Researcher: What surface does this 75-residue minibinder cover on its target, ATP synthase subunit delta from Candidatus Curtissbacteria?

Target sequence: MRSRFNDSALVIFANMVNDTEGVGYLIDQLESLKRFLFKDKEGTISKKTDVFLAQNLVPVFAEIEEKGLEPATDSAQLQFLDWVIGNLKNLPCVKAILAFEPTETFSARLNSDISAEIGQKVILELVVDRHIVAGAIFEYEGKIFGDTLEEKLSLALSRLLQNLSRGKASK

Starting binder: SEETKMFLQAIINYLERKKPTLSKSQQRLADRLIDILRRMKADGSPSDAEVVQEGNELFALFLAKVAFSSDDDDD

Predicted structure:
């Protein structure tokens, strides 16, 4: 793999996201920045976008600038954004079928744990299956992992799920 | 409630049954989770929904670690 840009920048952007929804949103944000790059020949991406830079991206571009990872010219800045977007689209994906609606905190924890075990940053495709009492099923590289308790449901467990409506409360 | 305790106990029972098939490090992880779940089962919670959510989250994190653990014998 050859890169015109420093791969350290990819780590920064990839660590902003945990799941397919988050990646899609980040890609949309980065795409929207492109229209501001040619309004000025000089300056950083953050300076060119000014008040239009999304709040979650402000510290990210500050770090990119501090580490000298951002190119100087408008055309190189365009290629940089395209390069980041392309790499975000190519992050490996783990599908996770859950018994419950995940919180952002849980999703970040799950992503961190799986990425650490695999040895590279992954993105989660999170799916809730209400038929699962407990447990999780994971799919990665065509292999299926995990387990569930659905095979041994008792009447009491079925009533618990029914009484709790969705089986969880999100903070 | 009794149903919430049964839910947590079902996870504990699964872990006890599966524990002999796990690696030594995974067995220690299962033991820690069983201990946490037993304390949750004994402890008062603000609501059944919060207890079920936490139990589900901990179990899912355990299953993820088992699923993706590096192991020389892993297929």

Modeller: A largely hydrophobic patch of helices, strands and loops. The binder's third helix runs from target Phe100 and Phe106 to Phe138 and Phe145, while its first lies by target Ala134, Asp147 and Leu160. All structures and binding effects here are model predictions, not measurements.

Researcher: Does changing binder Asp72 to Glu improve, impair or maintain binding?

Modeller: It likely maintains it. Both acids sit in the tail without steady target contact, so the starting design remains the current lead.

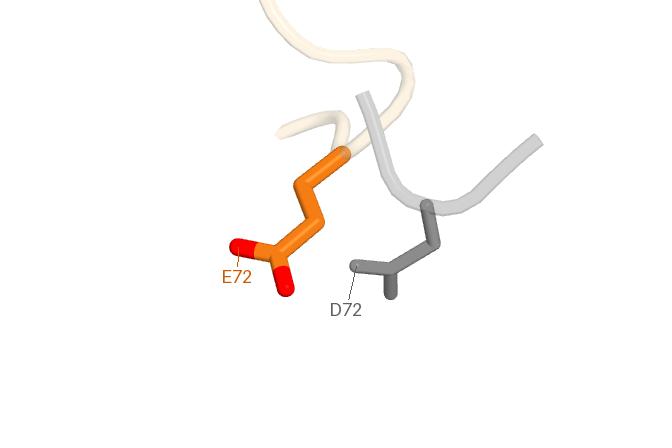
Asp72 to Glu, with no target residue near enough to draw; close-ups show old side chains gray, new ones orange and target residues blue. These views use one predicted model apiece and draw its polar contacts as dashes; the text counts only contacts that most of the models share.

Researcher: Does Phe59 to Tyr make the binder stick better?

Modeller: No, predicted binding worsens, and the edit is dropped. In the third helix, Phe59 rests against target Ala134, Gly135 and Leu149; Tyr loses Leu149. The added hydroxyl may be unwelcome in this nonpolar spot.

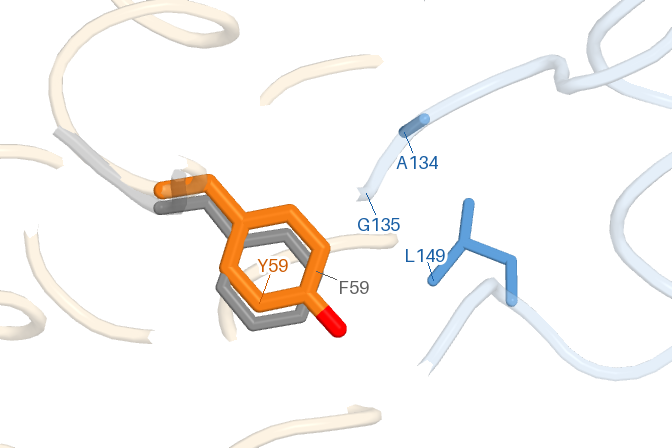
Phe59 to Tyr, with target Ala134, Gly135 and Leu149.

Researcher: Is the mutant with Glu57 to Asp, Leu63 to Val and Ala64 to Lys stronger or weaker?

Modeller: Much weaker in the prediction, with no reliable binding position, so it is discarded. In the current lead, Glu57 meets target Phe100 and Phe106, Leu63 meets Gly135, Ala136 and Asp147, and Ala64 nestles against Ile114 and Phe138. Shortening two side chains and forcing a charge among hydrophobic ones could each hurt, but their effects cannot be separated.

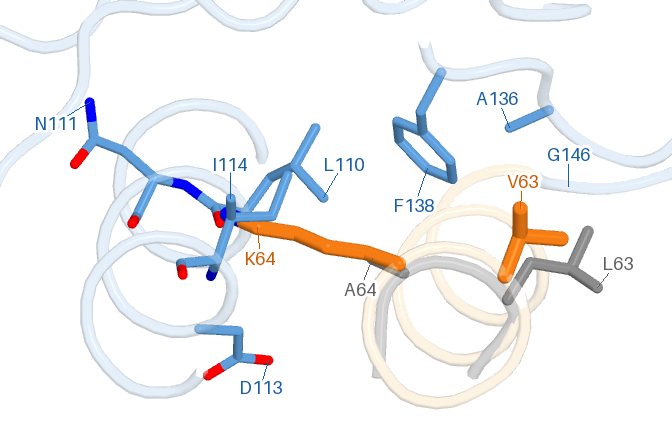
Leu63 to Val and Ala64 to Lys, overlaid on the earlier pose near target Ile114, Ala136 and Phe138.

Researcher: With Glu57 to Ser, Leu61 to Phe and Leu63 to Arg, does it hold on more tightly?

Modeller: Seemingly not; its predicted grip loosens greatly, and the model again cannot place it confidently. Leu61 ordinarily fits against target Phe106, Arg109 and Leu110. Ser may leave a gap while Phe and Arg crowd the interface, though no single edit can be blamed. None is kept.

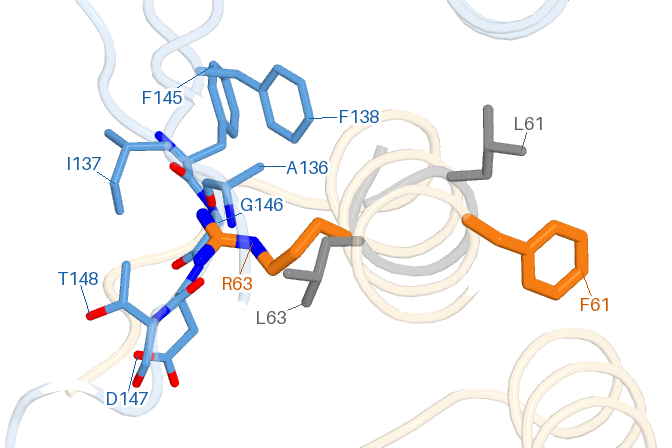
Leu61 to Phe and Leu63 to Arg, overlaid on the earlier pose near target Ala136, Phe138 and Asp147.

Researcher: How would you characterise Glu16 to Ile?

Modeller: Favourable: predicted binding improves, and this becomes the current lead. Neither residue at this first-helix position steadily touches the target, so contacts do not explain the gain.

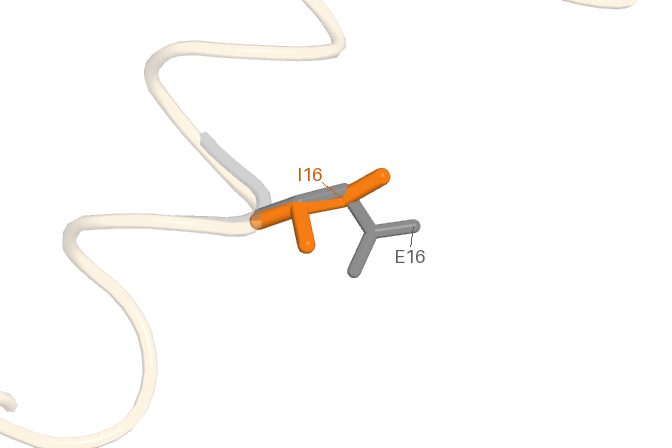
Glu16 to Ile, with no target residue in range.

Researcher: What is your estimate for Thr4 to Val, Ser47 to Thr and Asn56 to Arg together?

Modeller: They likely maintain binding, and are not adopted. Positions 4 and 47 make no lasting contact. Asn56 touches only target Phe100, whereas Arg also reaches Ala99 and Ala134 and hydrogen-bonds to the Val133 backbone. Possibly offsetting that, binder Leu63 loses target Asp147, and binder Gln53 trades its hydrogen bond to the Glu101 backbone for contact with Phe100.

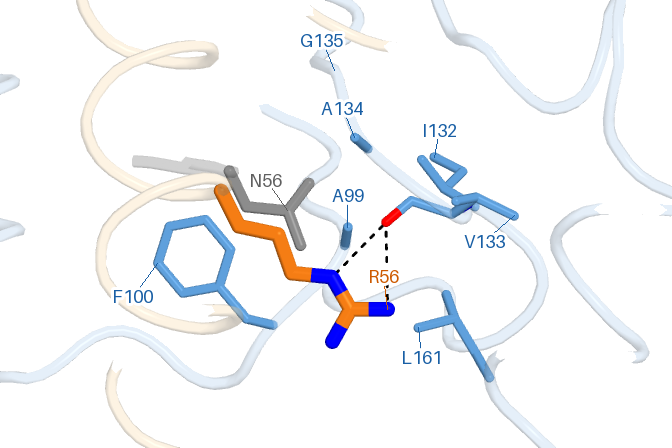
Asn56 to Arg, with target Ala99, Phe100, Val133 and Ala134.

Researcher: Do Thr4 to Val, Asn56 to Arg and Asp72 to Glu make it stick better?

Modeller: Yes, predicted binding improves, and all three enter the current lead. Arg56 again touches target Phe100 and bonds to the Val133 backbone, and Gln53 makes the same trade, but Leu63 keeps Asp147. Val4 grazes target Leu164, while Glu72 has no steady partner. The previous mutant shares two of these edits, and Asp72 to Glu alone is neutral, so credit belongs to the combination.

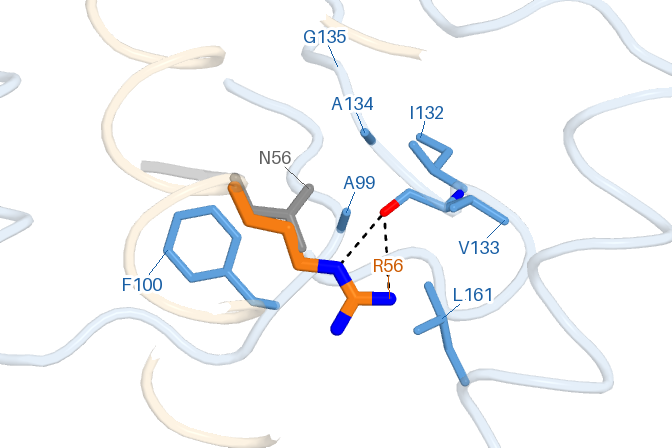
Asn56 to Arg in this mutant, with target Phe100, Val133 and Ala134.

Researcher: Stronger or weaker with Leu63 to Tyr?

Modeller: Far weaker, as modelled, so Leu stays. Tyr leaves target Gly135 and Ala136 for Gly146, retaining Asp147, and binder Lys65 loses target Asp113. The ring is probably too bulky to sit where Leu does, close against the target backbone.

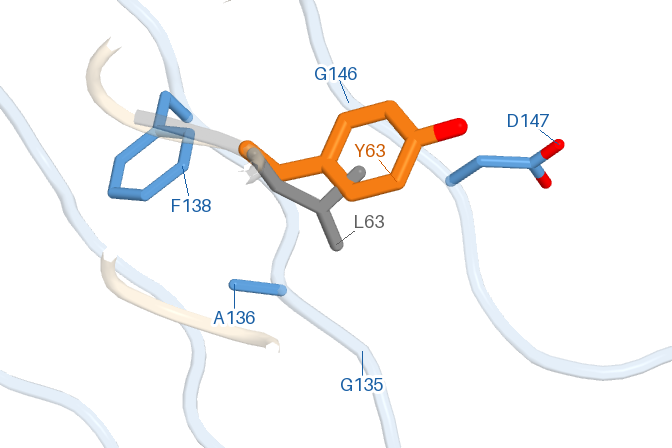
Leu63 to Tyr, with target Gly135, Ala136, Gly146 and Asp147.

Researcher: Does Leu58 to Lys tighten its hold?

Modeller: Seemingly not; the predicted grip stays similar, and the edit is left out. Although in the third helix, neither residue engages the target. Binder Leu63 loses target Asp147 without evident cost, which weakens that explanation for the earlier tie.

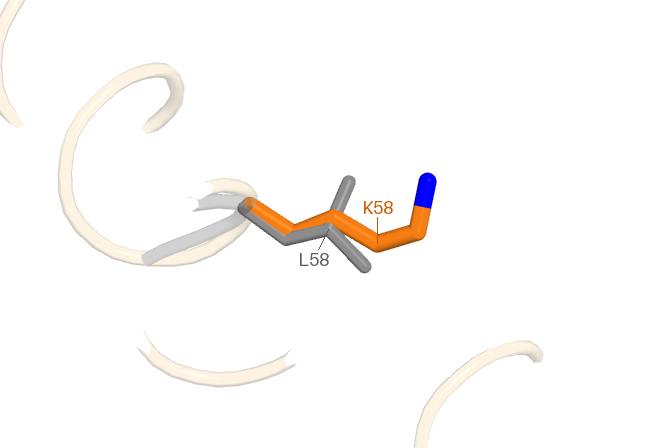
Leu58 to Lys, with no target residue in range.

Researcher: What is the effect of Phe7 to Trp, Lys41 to Met and Val51 to Thr?

Modeller: Very unfavourable: predicted binding suffers badly, so all are dropped. Phe7, in the first helix, lies on target Val133 and Ala134; Trp meets Ala156 instead. The binder shifts, and its Lys65 gains a salt bridge to target Asp113. The larger ring is a plausible cause, but positions 41 and 51, though lacking target contacts, could affect the fold.

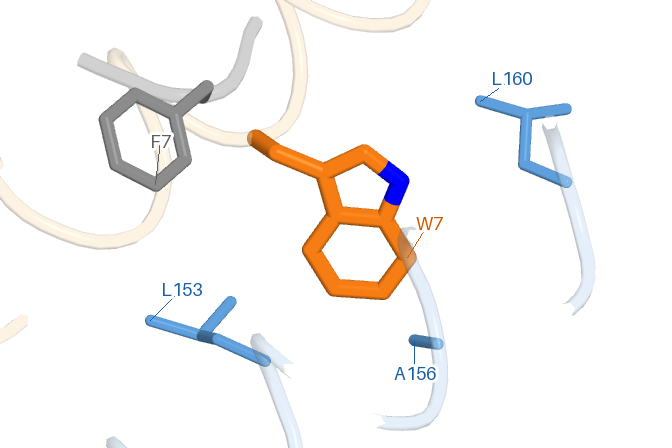
Phe7 to Trp, with the old binder overlaid on the new pose, near target Leu153, Ala156 and Leu160.

Researcher: Would Thr21 to Ser improve, impair or maintain binding?

Modeller: It likely maintains it. Both small polar residues stay clear of the target in the first helix, and Thr remains.

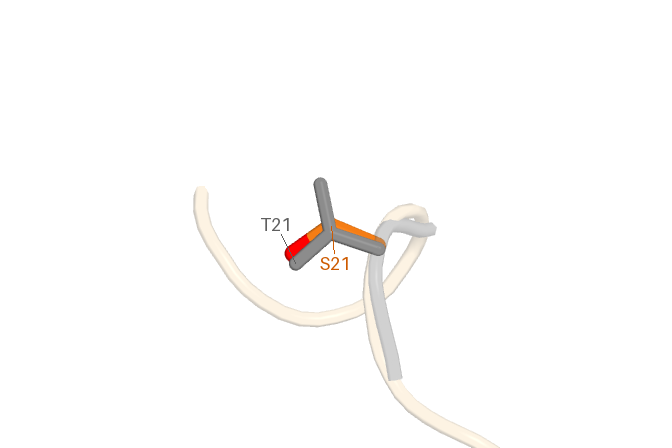
Thr21 to Ser, with no target residue in range.

Researcher: Does Pro46 to Lys help it stick?

Modeller: Yes, binding is expected to improve, making this the current lead. Neither loop residue contacts the target steadily, but binder Glu3 now touches target Leu157. Replacing rigid proline might let the helices settle differently, though that is conjecture.

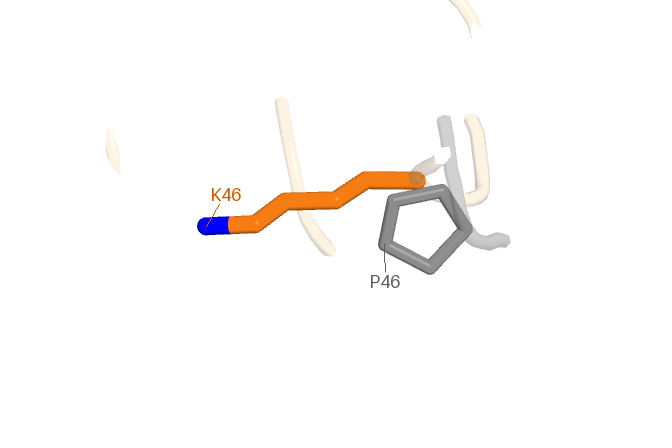
Pro46 to Lys, with no target residue in range.

Researcher: Is the Glu3 to Tyr mutant stronger or weaker?

Modeller: Neither; it is predicted to bind equivalently, so Glu stays. At the start of the first helix, Glu3 touches target Ala156, Leu157 and Leu160. Tyr keeps only Leu160, and binder Phe7 loses Leu157, suggesting this edge tolerates rearrangement.

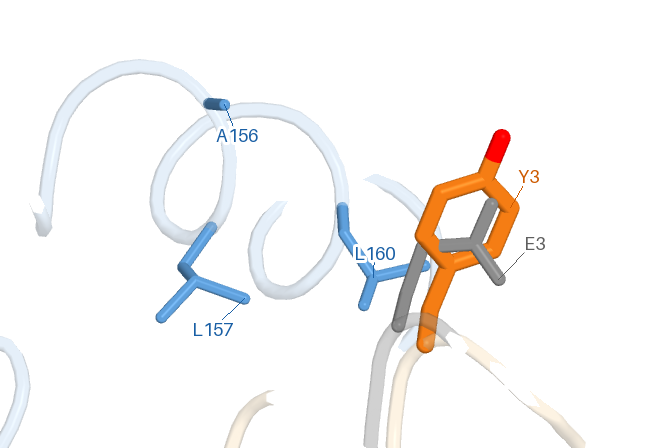
Glu3 to Tyr, with target Ala156, Leu157 and Leu160.

Researcher: Does it grip more tightly with Met6 to Lys?

Modeller: Seemingly not; the modelled grip is similar, and Met remains. It only brushes target Ser154 from the first helix, so Lys presumably gives up little by losing that contact.

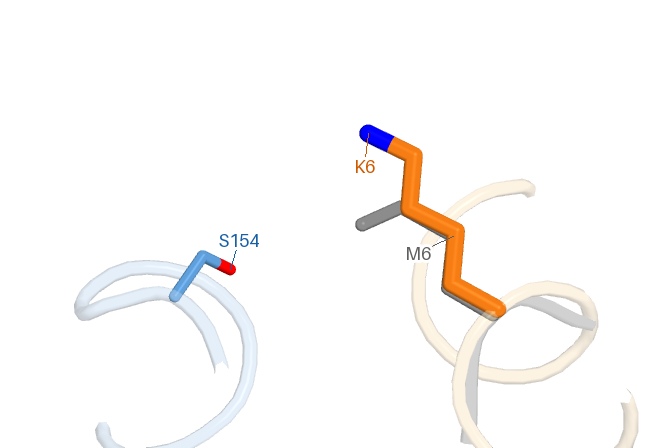
Met6 to Lys, with target Ser154.

Researcher: How would you characterise Val4 to Ile?

Modeller: Neutral: predicted binding is essentially unaltered, and Val stays. Both branched hydrophobic residues lean on target Leu160. Binder Arg56 gains contact with target Ala134, to no apparent benefit.

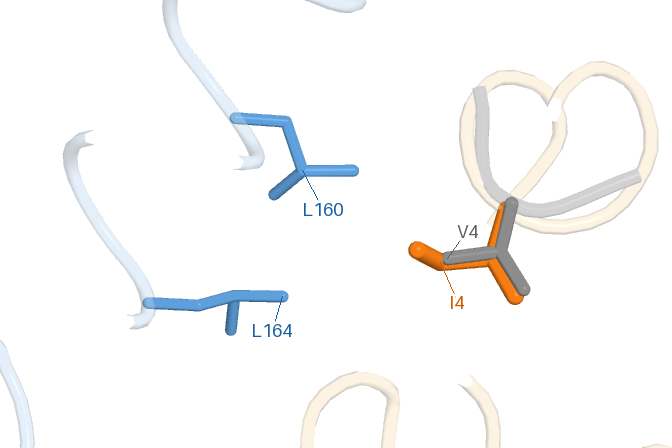
Val4 to Ile, with target Leu160 and Leu164.

Researcher: Which design comes out best overall?

Modeller: The one carrying Thr4 to Val, Glu16 to Ile, Pro46 to Lys, Asn56 to Arg and Asp72 to Glu. It is predicted to bind far better than the start, with a confidently modelled interface.

Final binder: SEEVKMFLQAIINYLIRKKPTLSKSQQRLADRLIDILRRMKADGSKSDAEVVQEGRELFALFLAKVAFSSDEDDD

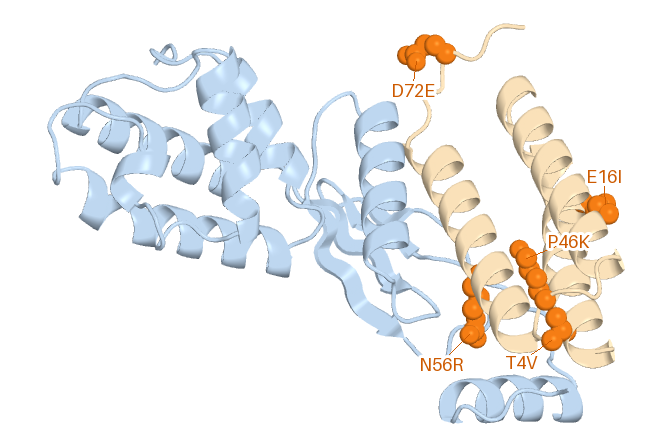
The final complex, with the target pale blue, the binder pale orange and changed side chains as orange spheres.

Researcher: What does this target want from a binder?

Modeller: The predictions favour a closely fitted hydrophobic face. On the binder, that means Phe59 and Leu63 over the target loop around Gly135, small Ala60 and Ala64, Leu61 against target Phe106 and Leu110, and Phe7 by target Val133 and Ala134. Binder Phe68, never varied, sits among target Val94, Ile114, Ile118, Phe138, Tyr140 and Phe145.

Polar groups complete the modelled interface: binder Arg56 bonds to the target's Val133 backbone, Tyr14 and Lys18 engage target Asp147, and Arg17 pairs with target Glu151, though none is tested alone.

The predictions argue against Tyr at binder positions 59 and 63 and, less certainly because those edits come in groups, against extra bulk at 7 or 61, shorter side chains at 57, and Val or Arg at 63 or Lys at 64. Edge positions 3, 4 and 6 tolerate the changes tried, and predicted gains can come from outside the interface, as with Ile16 and Lys46.